Minibinder design review: a Burkholderiaceae helix-turn-helix transcriptional regulator

The target is a helix-turn-helix transcriptional regulator from Burkholderiaceae, or possibly one domain of it.

Target sequence: METNPRLTPFTPILEAARSICRSKSSFYDMLDPKSARYDPDLPVPFKIGRNTFVVTEELEQYIQKKIATRCACAAMTSKRLAKGGEK

Starting binder sequence: STIEAVRMIKAIIRSMAPRLKKLGFSDEDIEDLIDEIIDNIDDEALEEFGKYAKKAKNLKTKVKALKVLLKYLPGKLKKRLKRILKKVANS

Every structure and every effect on binding described here is a computed prediction, not a measurement.

1. Following Asp32→Lys + Ile38→Val + Ile41→Thr, the target is predicted to be bound better than by the starting design. In the binder's second helix, Val38 still rests against target Lys24 and Ser25 and adds a backbone hydrogen bond to Lys24. Thr41, in the following loop, keeps the backbone bond that isoleucine makes to the same lysine, and binder Asp35 gains a hydrogen bond to target Ser23. Binder position 32 has no lasting contact either way. The smaller valine may let the helix settle closer, though this candidate cannot apportion credit. It becomes the baseline, the best design so far, on which further replacements are made.

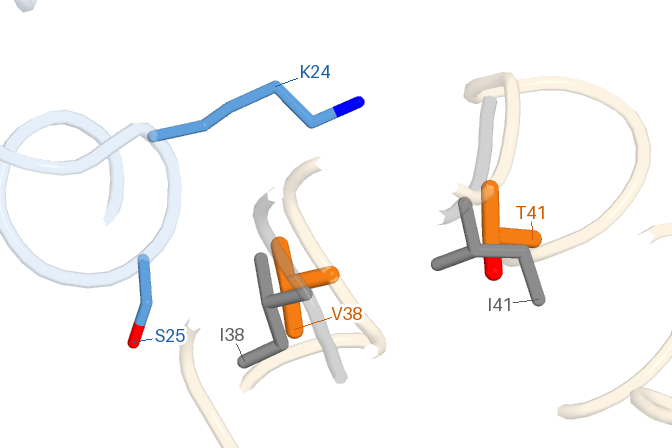
Ile38→Val and Ile41→Thr beside target Lys24 and Ser25, with old side chains in gray, new ones in orange and target residues in blue. Each close-up shows one of several predicted models, with close polar atoms joined by dashes; the text follows the consensus of the predictions, so the two can differ.

2. Thr41→Asp + Asp43→Leu + Leu46→Asp within the binding region strongly disfavors predicted binding, and no reliable complex emerges. In the baseline, Asp43 of the third helix forms a salt bridge with target Lys24 and hydrogen bonds with target Tyr28 and Thr52. Leucine can supply none of these. Placing a charge at binder Leu46, which only grazes target Lys24, could also unsettle the fold. The baseline stays.

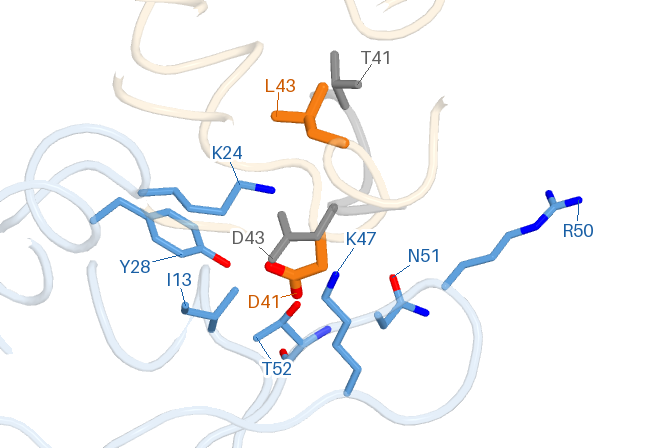
Asp43→Leu and Thr41→Asp laid onto the baseline's pose, near target Lys24, Tyr28 and Thr52.

3. Introduce Arg7→His and the prediction is a steep decline in binding, with no dependable placement on the target. Arg7 reaches from the binder's first helix to form a salt bridge with target Asp32. Histidine is shorter and mostly uncharged, so it probably cannot sustain that pairing. The bridge appears to outweigh any repulsion from target Lys34, which the arginine lies against. Arg7 is retained.

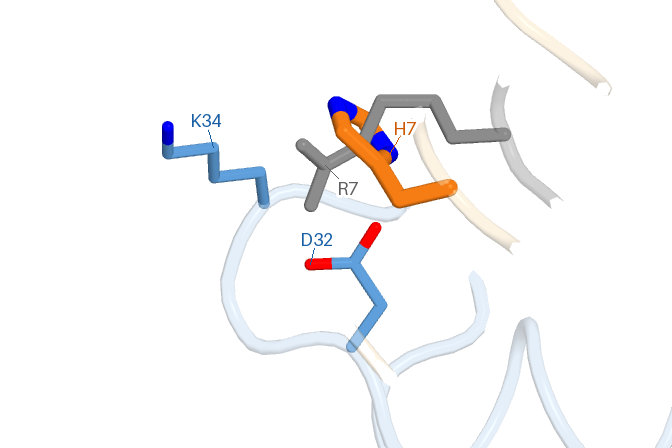
Arg7→His next to target Asp32 and Lys34.

4. Arg7→Tyr + Asp35→Ser + Asp42→Tyr seems, in the model, to hurt binding badly, leaving the complex unresolved. Tyrosine at binder position 7 again removes the positive partner of target Asp32, which may be enough to explain the result. The candidate also alters Asp35, which bonds to target Ser23, and loop residue Asp42, which just brushes target Lys24. None of these replacements is kept.

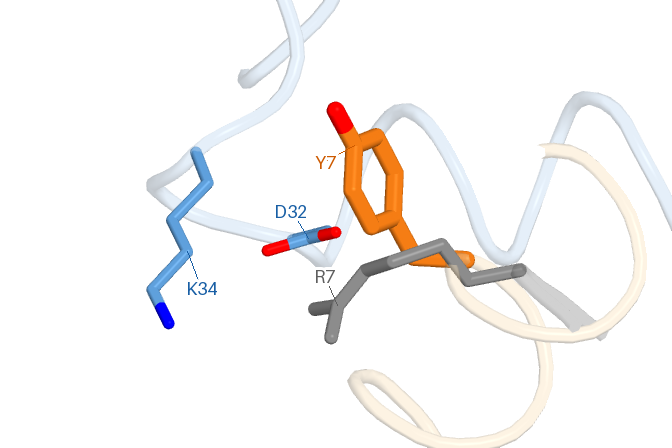
Arg7→Tyr next to target Asp32 and Lys34.

5. Introducing Ile3→Arg + Asp35→His + Glu44→Asp decreases predicted affinity. In the first helix, Ile3 lies against target Tyr28, Leu31 and Asp32, while Arg3 touches only the first two. His35 leaves target Ser23 for Ser25 and Asp29, and Asp44 preserves the salt bridge to target Arg50. Binder Lys10 loses its hydrogen bonds to target Ser25, although it gains a bridge to target Asp32 and binder Asp39 picks up bonds to Ser25. The rearranged network is apparently a poorer fit, and the baseline stands.

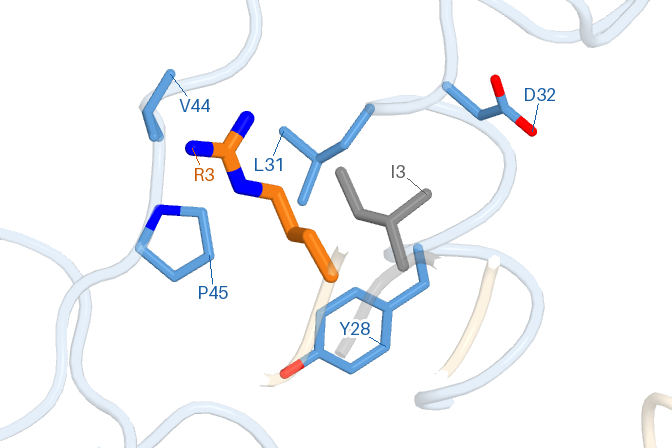
Ile3→Arg near target Tyr28, Leu31 and Asp32.

6. Asp42→Lys has this predicted consequence for complex formation: essentially no difference. The aspartate is only marginally in contact with target Lys24, and the lysine holds no contact. Elsewhere, binder Thr2 gains a hydrogen bond to target Tyr28 and Ile3 reaches target Pro45, while Asp35 shifts from target Ser23 to Ser25 and Val38 loses its backbone bond. Tolerance of a charge reversal suggests that this loop side chain contributes little. The baseline keeps Asp42.

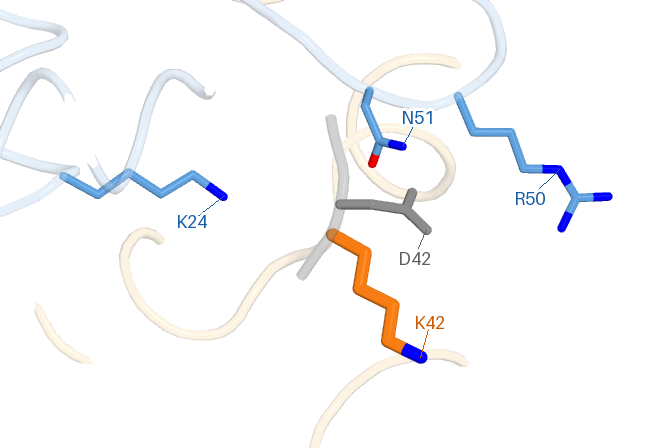
Asp42→Lys near target Lys24, Arg50 and Asn51.

7. Following Asp39→Pro, the target is expected to be bound far worse than by the baseline. Asp39, in the second helix, touches target Leu14 and hydrogen bonds to the backbone of target Lys24. Proline merely leans on Lys24. Binder Asp35 and Val38 lose their hydrogen bonds too, and new contacts from Asp43 to target Lys47, Arg50 and Asn51 do not compensate. Proline probably both removes a useful acceptor and distorts the helix, so Asp39 stays.

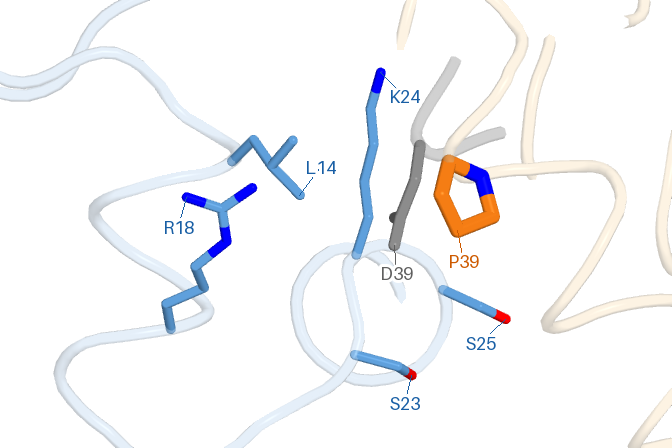
Asp39→Pro among target Leu14, Ser23, Lys24 and Ser25.

8. Lys10→Arg in the binder's first helix favors predicted binding. Both residues form a salt bridge with target Asp29 and a hydrogen bond with target Ser25. Arginine gives up the bond to the serine's backbone but lies more closely against Asp29, and binder Val6 now touches Ser25 as well. The broad guanidinium group may suit this serine and carboxylate pair better, despite the like charge of target Arg37 nearby and a lost contact between binder Asp43 and target Thr52. Arg10 joins the baseline.

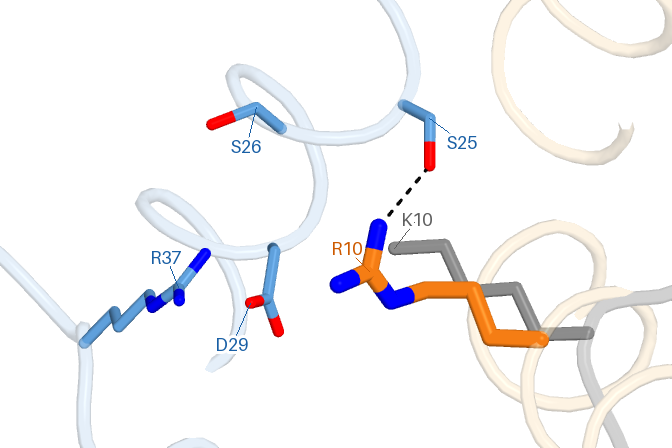
Lys10→Arg near target Ser25, Asp29 and Arg37.

9. Introduce Arg10→Glu + Val38→Ala + Asp39→Gly and the computed result is a sharp decline in binding, without a credible docked arrangement. Glu10 would face target Asp29 with the same charge. The other two replacements strip away side chains that meet target Leu14, Lys24 and Ser25, and glycine tends to weaken helices. Any of these could contribute, and the candidate is dropped.

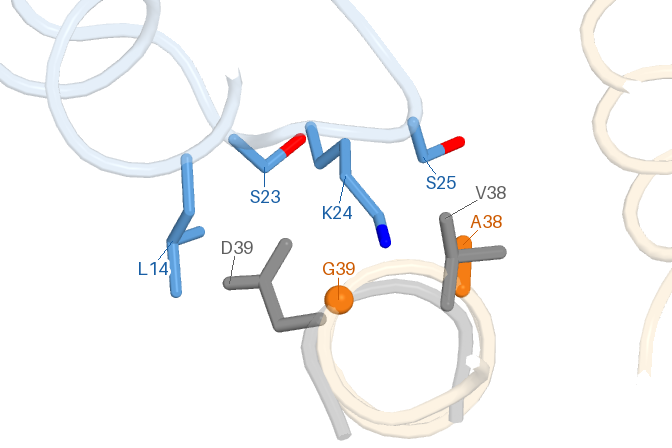
Asp39→Gly and Val38→Ala laid onto the baseline's pose, near target Leu14, Ser23, Lys24 and Ser25.

10. Arg10→Ser appears to hurt modelled binding severely. The salt bridge to target Asp29 and the hydrogen bond to target Ser25 both disappear, and the serine finds no stable partner. Since lysine and arginine each make both interactions, the position seems to need reach and positive charge, with polarity alone being insufficient. Arg10 remains.

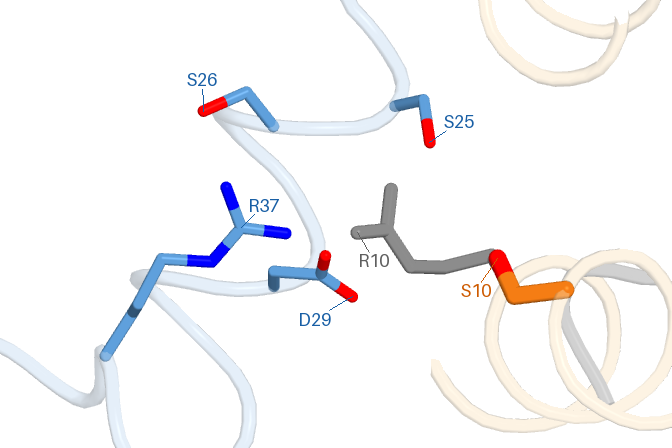
Arg10→Ser near target Ser25 and Asp29.

11. Introducing Thr41→Ala greatly decreases predicted affinity. The loop's backbone hydrogen bond to target Lys24 survives, but two residues along, binder Asp43 loses its salt bridge to Lys24 and its hold on target Tyr28. Those contacts are present with either isoleucine or threonine at position 41. A larger, branched side chain may therefore brace the loop and position the third helix without itself touching the target. Thr41 is kept.

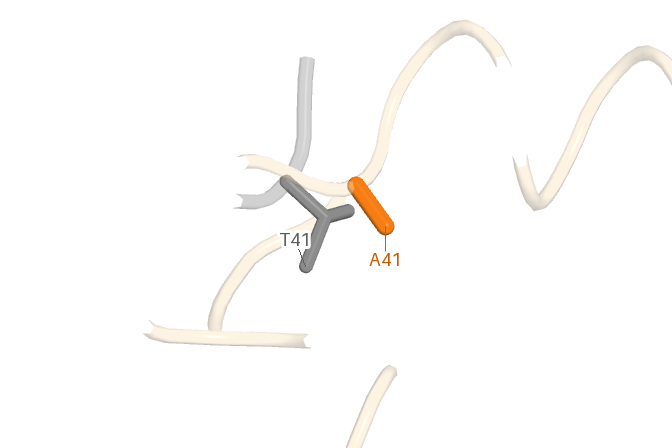
Thr41→Ala, with no target residue close enough to be drawn.

12. Thr2→Phe carries a large predicted loss in complex formation, and the binder's position becomes uncertain. Thr2 sits at the start of the first helix, against target Tyr28. An aromatic ring might seem a natural partner for tyrosine, but there may be too little room for one here. Without a trustworthy structure, crowding is only an inference. The baseline is unchanged.

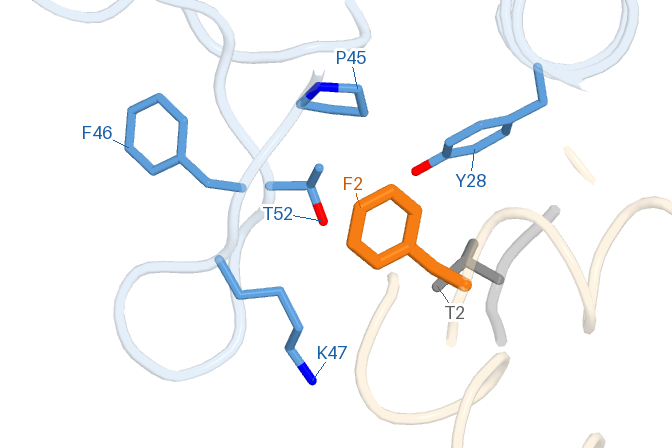
Thr2→Phe near target Tyr28, Pro45 and Lys47.

13. Following Asp35→Asn + Thr41→Val + Asp43→Tyr, predicted binding falls far below the baseline's. Asn35 bonds to target Ser25 instead of Ser23, and Val41 keeps the backbone bond to target Lys24. Tyr43 exchanges the aspartate's network with target Lys24, Tyr28 and Thr52 for a simple contact with target Lys47, which loses its salt bridge to binder Glu47. Binder Asp42 gains contacts with target Asn51 and Thr52, to little avail. Position 43 is the likeliest cause, though it is not isolated, and the candidate is set aside.

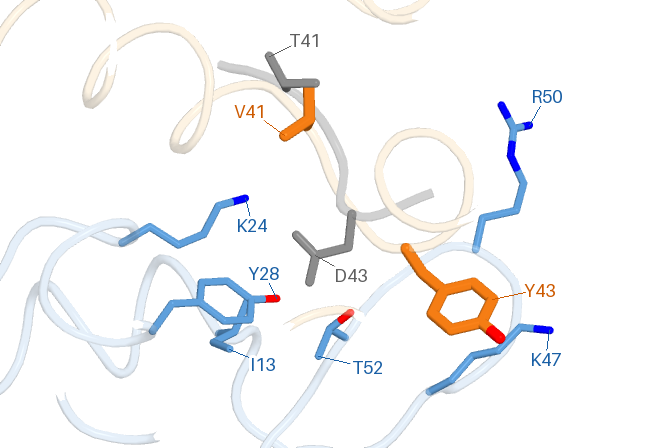
Asp43→Tyr and Thr41→Val near target Lys24, Tyr28, Lys47 and Thr52.

14. Ile3→Met + Val6→Phe + Arg10→Glu along the first helix heavily disfavors computed binding and yields no convincing complex. Ile3 and Val6 both rest on target Tyr28, where a bulky phenylalanine may not fit. Because Glu10 also replaces attraction to target Asp29 with likely repulsion, little can be concluded about the two hydrophobic replacements. None is carried forward.

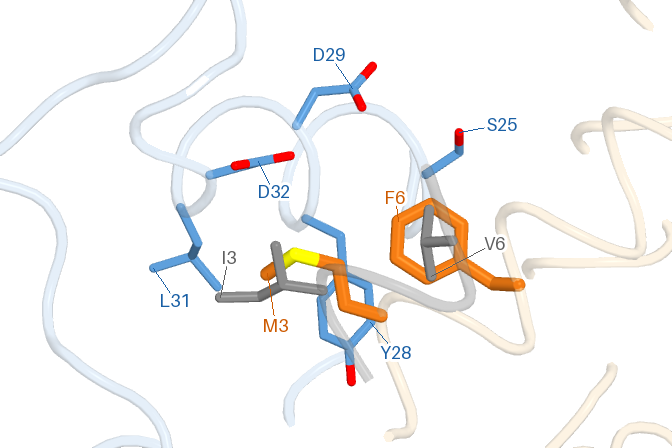
Ile3→Met and Val6→Phe near target Ser25, Tyr28 and Leu31.

15. Introduce Asp35→Leu + Asp43→Glu + Leu46→Phe and predicted binding declines steeply, with no well-defined bound state. Leu35 cannot offer a side-chain hydrogen bond to target Ser23, and Phe46 adds bulk near target Lys24. Glu43 keeps the negative charge, but its extra length may misplace the carboxylate among target Lys24, Tyr28 and Thr52. These effects cannot be separated, and the baseline holds.

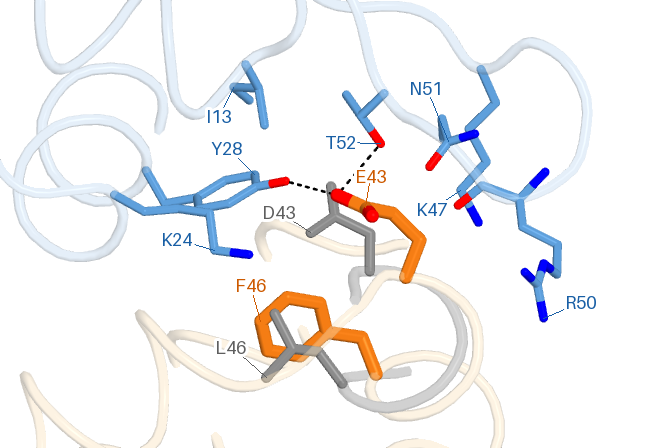
Asp43→Glu and Leu46→Phe near target Lys24, Tyr28 and Thr52.

16. Val38→Tyr + Asp39→Tyr + Asp43→Met looks very damaging to modelled binding, and the docking cannot be trusted. Two large rings replace compact residues where the second helix meets target Leu14, Lys24 and Ser25, and methionine removes the carboxylate that pairs with Lys24. Crowding and lost polar bonds are both plausible causes. The candidate is not adopted.

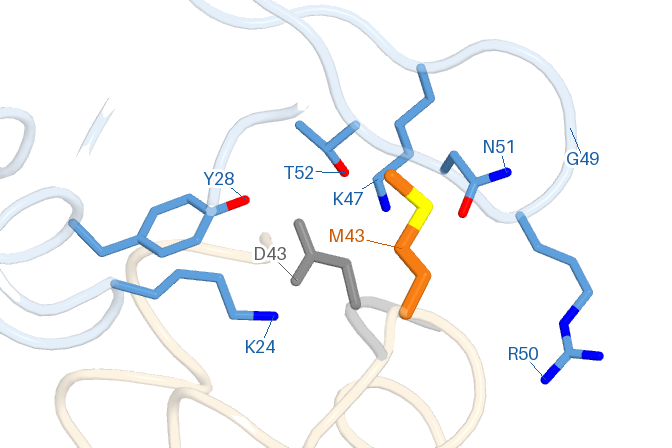
Asp43→Met laid onto the baseline's pose, near target Lys24, Tyr28 and Thr52.

17. Introducing Val6→Asn increases predicted affinity. Valine, in the first helix, makes only packing contacts with target Ser25 and Tyr28. Asparagine preserves both and adds hydrogen bonds to the side chain and backbone of Ser25. Its small amide can both donate and accept, which probably satisfies polar groups that valine merely covers. Asn6 enters the baseline.

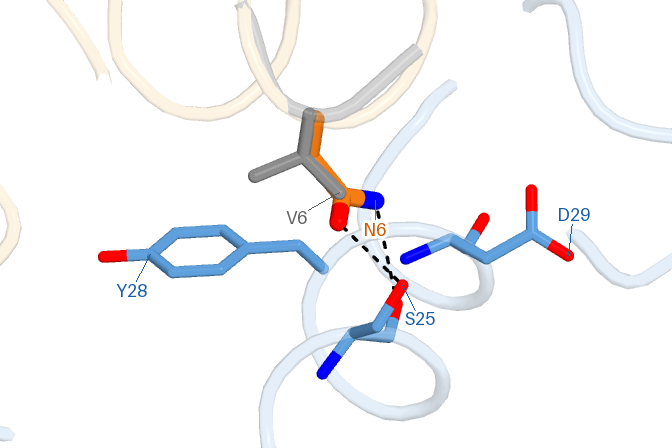
Val6→Asn beside target Ser25, Tyr28 and Asp29.

18. For Arg7→Ala + Arg10→His + Asp35→Glu, the predicted consequence for complex formation is a large loss. Ala7 scarcely reaches target Asp32. His10 still bonds to target Ser25 but loses Asp29, and Glu35 touches target Ser23 without the hydrogen bond. Losing both salt bridges of the first helix is the probable explanation, consistent with the single replacements in candidates 3 and 10. The baseline is retained.

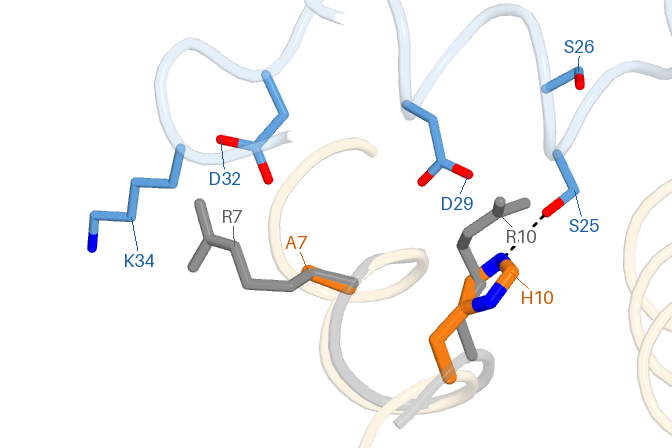
Arg10→His and Arg7→Ala near target Ser25, Asp29 and Asp32.

19. Following Val38→Ile, which restores the starting residue, the target is predicted to be bound much worse. Isoleucine still touches target Ser25 but loses the packing and backbone bond to target Lys24, and a new hydrogen bond from binder Thr2 to target Tyr28 does not make up for it. The extra carbon may hold the second helix away from the target. This suggests that valine contributes to the gain in candidate 1, although the surrounding sequence now differs. Val38 stays.

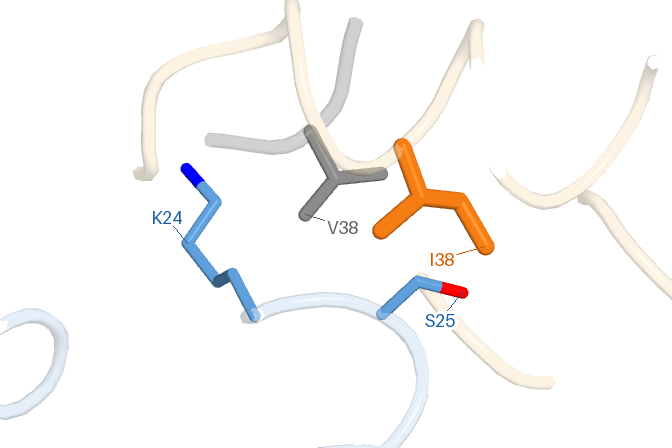
Val38→Ile beside target Lys24 and Ser25.

The best design overall is candidate 17, predicted to bind far better than the start and modelled with a well-defined interface. It carries Val6→Asn + Lys10→Arg + Asp32→Lys + Ile38→Val + Ile41→Thr.

Final binder sequence: STIEANRMIRAIIRSMAPRLKKLGFSDEDIEKLIDEIVDNTDDEALEEFGKYAKKAKNLKTKVKALKVLLKYLPGKLKKRLKRILKKVANS

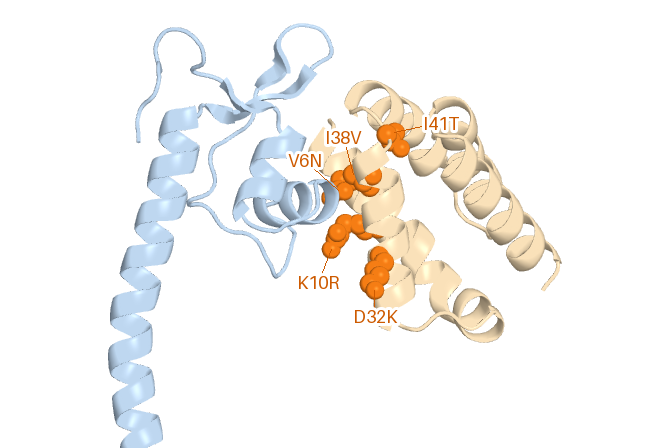
The final complex, with the target in pale blue, the binder in pale orange and side chains that differ from the start as orange spheres.

The predictions favor a binder that surrounds target Lys24, Ser25 and Tyr28 with compact, largely polar residues and pairs with the charges around them. On the first helix, they favor long positive side chains at positions 7 and 10, with arginines meeting target Asp32 and Asp29 respectively. Position 6 does best with a small amide bonding to target Ser25, while Thr2 and Ile3 cover target Tyr28.

On the second helix and loop, the predictions favor valine at 38, aspartate at 39 for the backbone of target Lys24, and a branched residue such as threonine at 41. On the third helix, Asp43 links target Lys24, Tyr28 and Thr52. Every candidate that replaces it fares far worse, although none changes it alone. Binder Glu44 and Glu47 add salt bridges to target Arg50 and Lys47, but their importance is not established. Position 42 tolerates lysine, and the bond from Asp35 to target Ser23 can be lost without an evident penalty.

The predictions argue against removing either positive charge at 7 or 10, adding bulk at 2 or 38, placing proline at 39, or trimming 41 to alanine.